# Ranking nanobody variants against a Halomonas elongata enzyme

The target is a putative glutathione-dependent formaldehyde-activating enzyme from Halomonas elongata.

Target sequence: MLLEGSCHCGAVRFRVVSPHPYPFNRCYCSICRKTAGGGGYAINLSGDADTLVVHGAEHTSIYQAEIDGLTSPGERHFCSRCASALWVFDPRWPELVHPFASAIDSDLPRPPERVHLMLENKPDWVEIESREQDRCFAGYPDESIAEWHARLGLEEG

Starting nanobody, numbered sequentially along its chain: EVQLVESGGGLVQAGGSLRLFCAASGFTFRSYAMAWLRQAPGKRREWVASITTSGRTYYADSVKDRFTISRDNAKNTVSLQMNSLKPEDTAIYFCARVPYDWEPRDYWGQGTQVTVSS

However plausible they look, all the structures and binding effects here are computed rather than measured.

## The middle of CDR3

The first mutant carries W102S in the binder's CDR3, and the model suggests that it leaves affinity for the target about where it was. In the starting design, W102 lies against the target's W93 and I145. The much smaller serine instead hydrogen-bonds to target N44 and touches V88 and H98, with the nanobody docked differently. The tie therefore compares two poses and does not show that the tryptophan is dispensable in the original one. The starting design is retained.

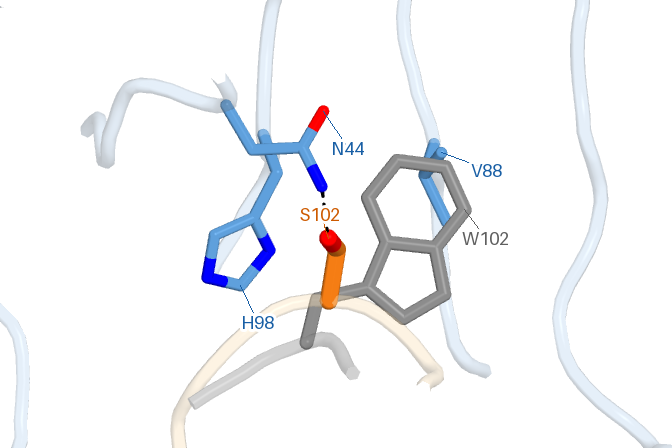
W102S near target N44, V88 and H98, with the old binder laid onto the new pose, the old side chain gray, the new one orange and target residues blue. Each close-up shows one of several predicted models, with close polar atoms joined by dashes; the description keeps to bonds found in a majority of the models.

The predicted binding outcome for P99Y, with the starting design as the point of comparison, is a loss. The binder's P99 only grazes target W93, yet with tyrosine there the nanobody cannot be placed reliably. Proline restricts the backbone, so its value may lie in shaping CDR3 more than in touching the target. P99 stays.

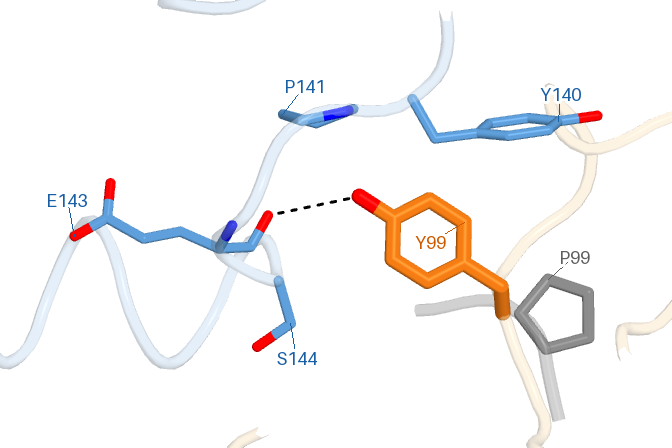
P99Y with target Y140, P141, E143 and S144, the old binder overlaid on the new pose.

Against the target, the E103A form is predicted to perform better than the starting design. The binder's E103 sits close to target E147, putting negative charges side by side. Alanine is uncharged and only brushes target S144. Since it adds so little contact, relief of repulsion is the likely source of the gain. This mutant becomes the best design so far.

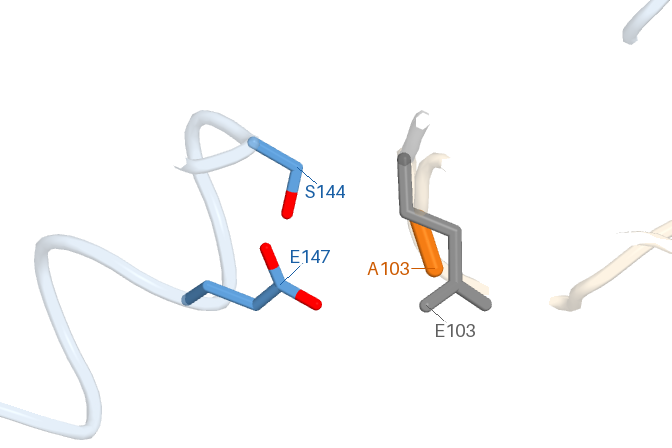
E103A beside target S144 and E147.

Next to the best design so far, the Y100W variant is expected to bind about equally well. The binder's Y100 makes only glancing contact with target L96, whereas the larger tryptophan rests on target H20 and A146. Its neighbours adjust too: binder A103 settles against target S144, and binder W102 gains a hydrogen bond to target H98 and contact with Y140 while leaving W93. These changes may offset one another, and the mutation is not kept.

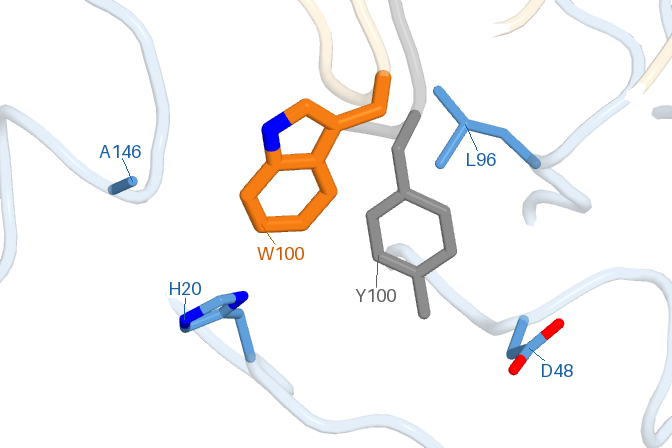
Y100W among target H20, D48, L96 and A146.

The model suggests that W102L leaves affinity far lower than that of the best design so far. In that design, the binder's W102 nestles against target W93 and H98. With leucine, no dependable pose emerges. Leucine is still hydrophobic, but it lacks the broad, flat ring system that probably suits these aromatic partners. W102 is retained.

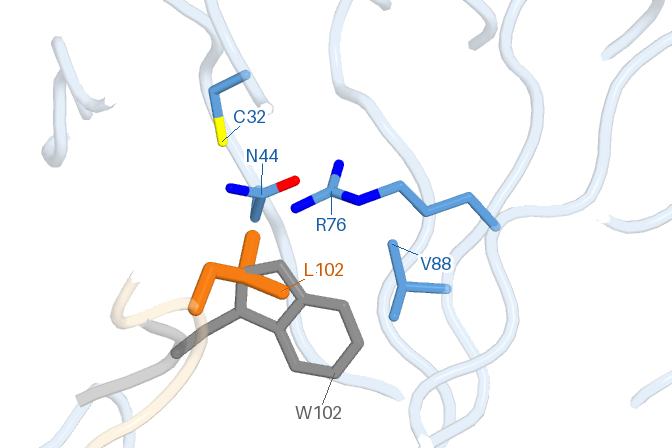
W102L with target C32, N44, R76 and V88, the old binder overlaid on the new pose.

For D101E, the computed binding outcome relative to the best design so far is a large loss. The binder's D101 sits against target A146, while the glutamate mutant has no trustworthy placement. The charge is unchanged and the side chain is just one methylene longer, which suggests that reach or local loop geometry matters here. Even a conservative mutation can be costly, and D101 stays.

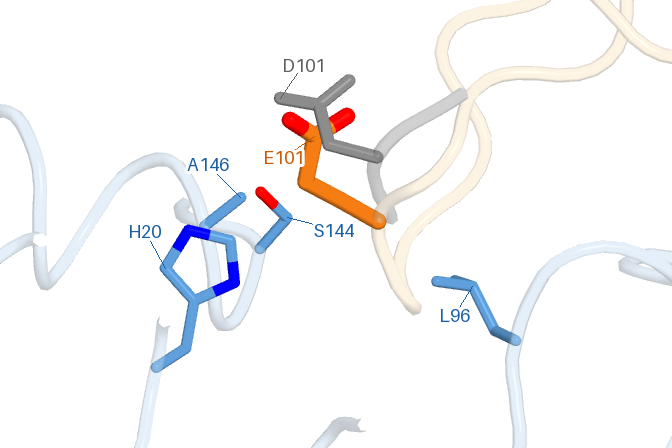
D101E with target H20, L96, S144 and A146.

Against the target, the Y100R form is modelled as performing far better than the best design so far. The contacts do not explain this, since arginine, like the tyrosine it replaces, only skims target L96. A positive charge might complement a site that includes the target's acidic E95 and E147, but no salt bridge from R100 appears. Y100R is carried forward with E103A.

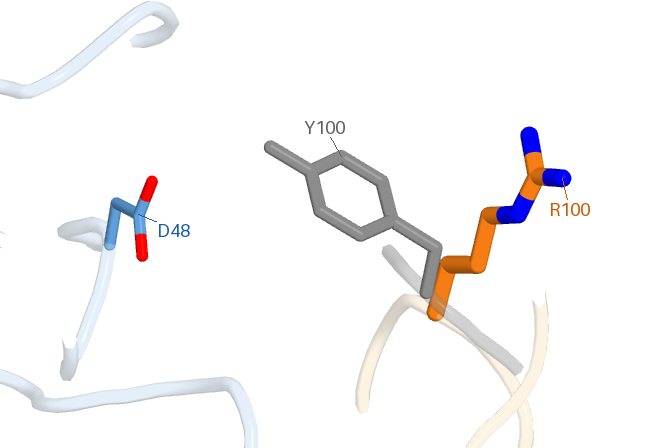
Y100R shown with target D48.

## CDR3 and the other binding loops

The next mutant combines R100I and R105H, both in CDR3, and is predicted to bind far worse than the best design so far. Beforehand, binder R100 hardly reaches target L96 and binder R105 has no lasting partner. Afterwards the nanobody sits differently, with I100 against target E143 and S144. Its H105 meets target C29, I31 and M118 and makes a backbone hydrogen bond to Y140. New contacts in another pose need not mean a better design. The loss cannot be assigned to either mutation alone, and both are dropped.

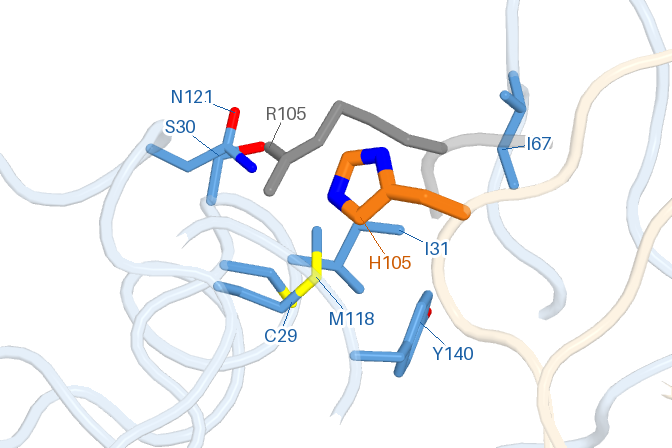
R105H near target C29, I31, M118 and Y140, the old binder overlaid on the new pose.

The model suggests that pairing Y58F in CDR2 with R105H leaves affinity about level with the best design so far. Phenylalanine covers target F89, P91 and P94 just as tyrosine does, so that packing appears to need no hydroxyl. This time H105, replacing the unengaged arginine, leans on target R92 and W93 and hydrogen-bonds to the R92 backbone. The backbone of binder A103 also gains a hydrogen bond to target W93. Histidine is tolerated in this company, which casts suspicion on R100I in the previous mutant without proving it responsible. Neither Y58F nor R105H is kept.

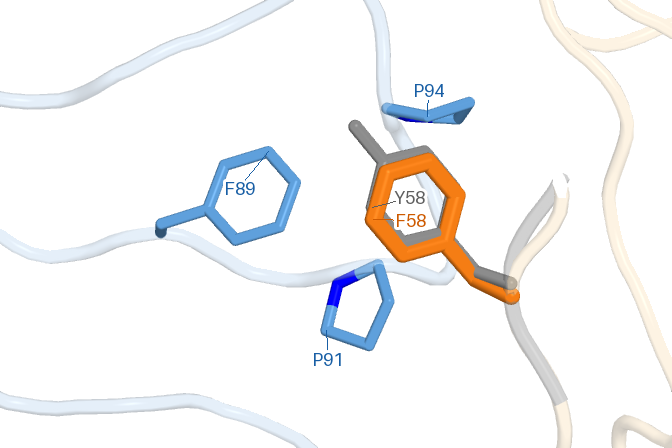
Y58F against target F89, P91 and P94.

The predicted outcome for A33N in CDR1 together with D101F, compared with the best design so far, is a large loss of binding. The binder's small A33 fits against target P94 and E95. Its D101 touches target S144 and A146, hydrogen-bonding to the former and to the backbone of the latter. In the mutant the pose changes: N33 just grazes target W93, and F101 lies among target F24, N25, L117, P141, S144 and I145. Asparagine may crowd a tight spot, and a phenyl ring cannot make aspartate's hydrogen bonds. Either could contribute, and the pair is set aside.

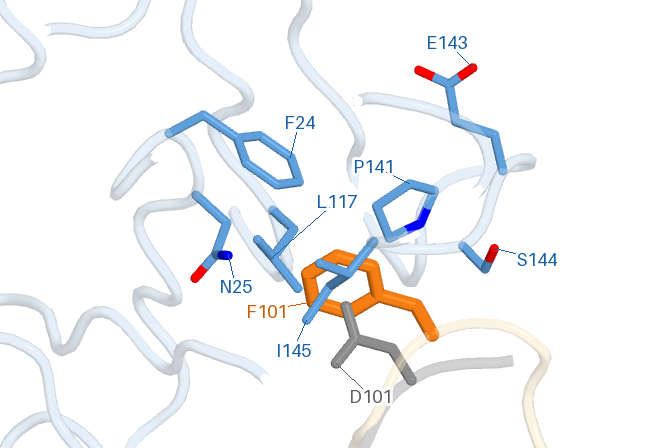
D101F among target F24, N25, L117, P141, S144 and I145, the old binder overlaid on the new pose.

Against the target, the form with T52S in CDR2 and R105Y in CDR3 is expected to perform better than the best design so far. The binder's T52 touches target P94 and E95, while serine, a methyl group smaller, keeps only P94. Where R105 has no stable contact, Y105 rests on target W93 and hydrogen-bonds to the backbone of target R92.

Elsewhere, binder S54 gains a hydrogen bond to target D50 and binder R56 gains one to the backbone of target P94, although binder D101 now lies near the like-charged target E147. The gain could come from the added aromatic contact, from a better-seated CDR2 or from both. The two mutations are carried forward together.

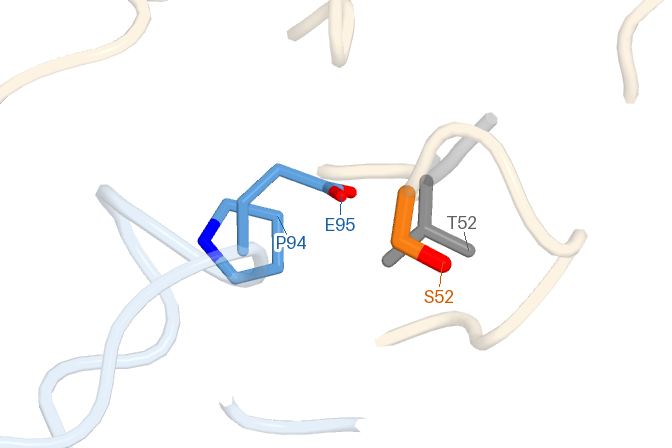
T52S beside target P94 and E95.

## Along CDR2 and across to CDR3

Next to the best design so far, the S54Y variant is predicted to bind about equally well. The binder's S54 hydrogen-bonds to target D50, whereas tyrosine simply lies against it. Binder R56 also gains packing against D50 but loses its hydrogen bond to the backbone of target P94. There seems to be room for a large side chain here, with no net reward, so S54 stays.

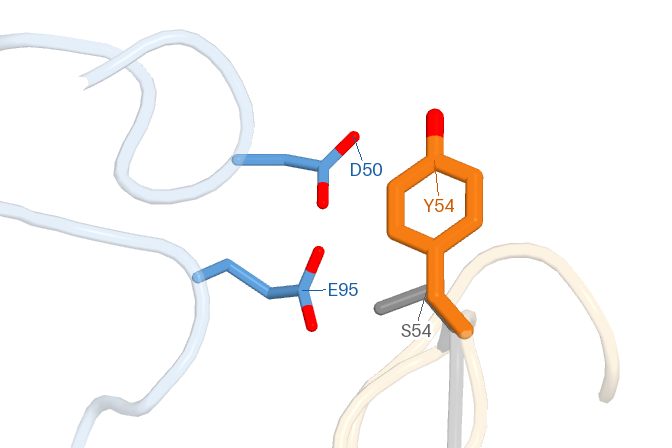
S54Y with target D50 and E95.

The model suggests that S54K leaves affinity roughly where it is in the best design so far. Lysine might be expected to pair with the acidic target D50, but it only rests against it, with no salt bridge. The serine's hydrogen bond disappears, as does the one from binder R56 to the backbone of target P94. A nearby opposite charge does not guarantee a gain, and serine is again retained.

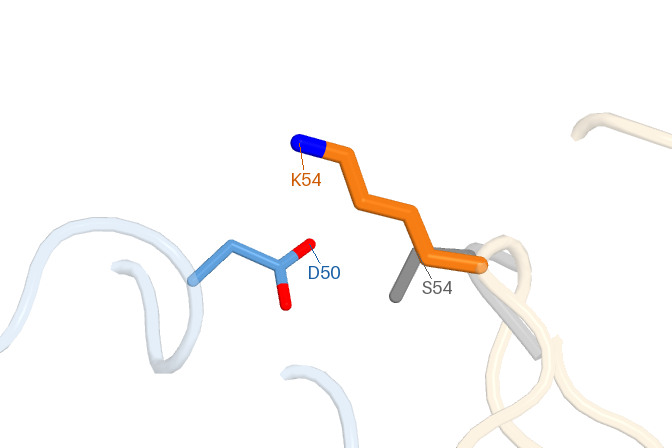
S54K beside target D50.

For Y58I with D101W, the computed binding outcome against the best design so far is a loss. Isoleucine keeps the tyrosine's contacts with target F89 and P91 but no longer reaches P94. Tryptophan still touches target S144 and A146 and removes the negative charge near target E147, yet gives up the hydrogen bond to S144. Binder A33 also loses contact with target E95, and binder S54 loses its hydrogen bond to target D50. The poorer fit probably outweighs any relief of repulsion, though the mutations' effects cannot be separated. Neither is kept.

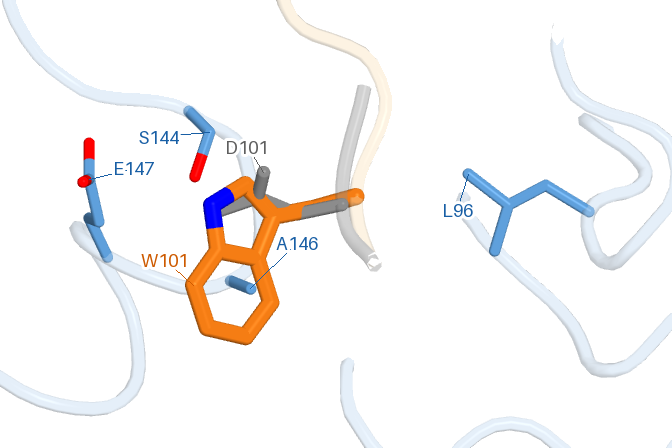
D101W with target L96, S144, A146 and E147.

## The whole interface

The best design overall carries T52S, Y100R, E103A and R105Y. It is predicted to bind far better than the starting design, and its interface is modelled with confidence.

Final sequence: EVQLVESGGGLVQAGGSLRLFCAASGFTFRSYAMAWLRQAPGKRREWVASISTSGRTYYADSVKDRFTISRDNAKNTVSLQMNSLKPEDTAIYFCARVPRDWAPYDYWGQGTQVTVSS

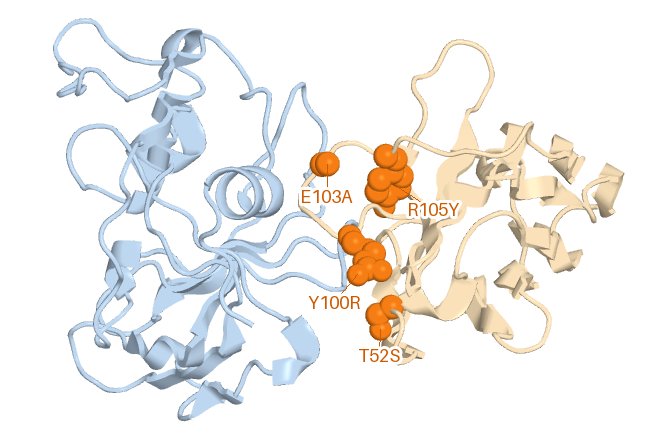
The final complex, with the target pale blue, the binder pale orange and the side chains that differ from the start as orange spheres.

The predictions favor a binder that wraps the target's loop from P91 to E95. On the nanobody, framework W47 covers target P73, P91 and R92, while an aromatic ring at position 58 spans target F89, P91 and P94. Small side chains at binder positions 33, 50 and 52 fit around target P94. Polar residues complete this side, with binder T53 hydrogen-bonding to target E95 and binder R56 forming a salt bridge with target D50. Binder position 54 is permissive, accepting serine, tyrosine or lysine.

In CDR3, the predictions favor V98, W102 and Y105 gathered around target W93, with proline at 99 and the short aspartate at 101 reaching target S144. They prefer a small, neutral residue to glutamate at 103, and they favor arginine at 100 for reasons the contacts leave open. They argue against tyrosine at 99, glutamate at 101 and leucine at 102. On the weaker evidence of paired mutations, they also discourage bulky aromatics at 101, asparagine at 33 and isoleucine at 58 or 100.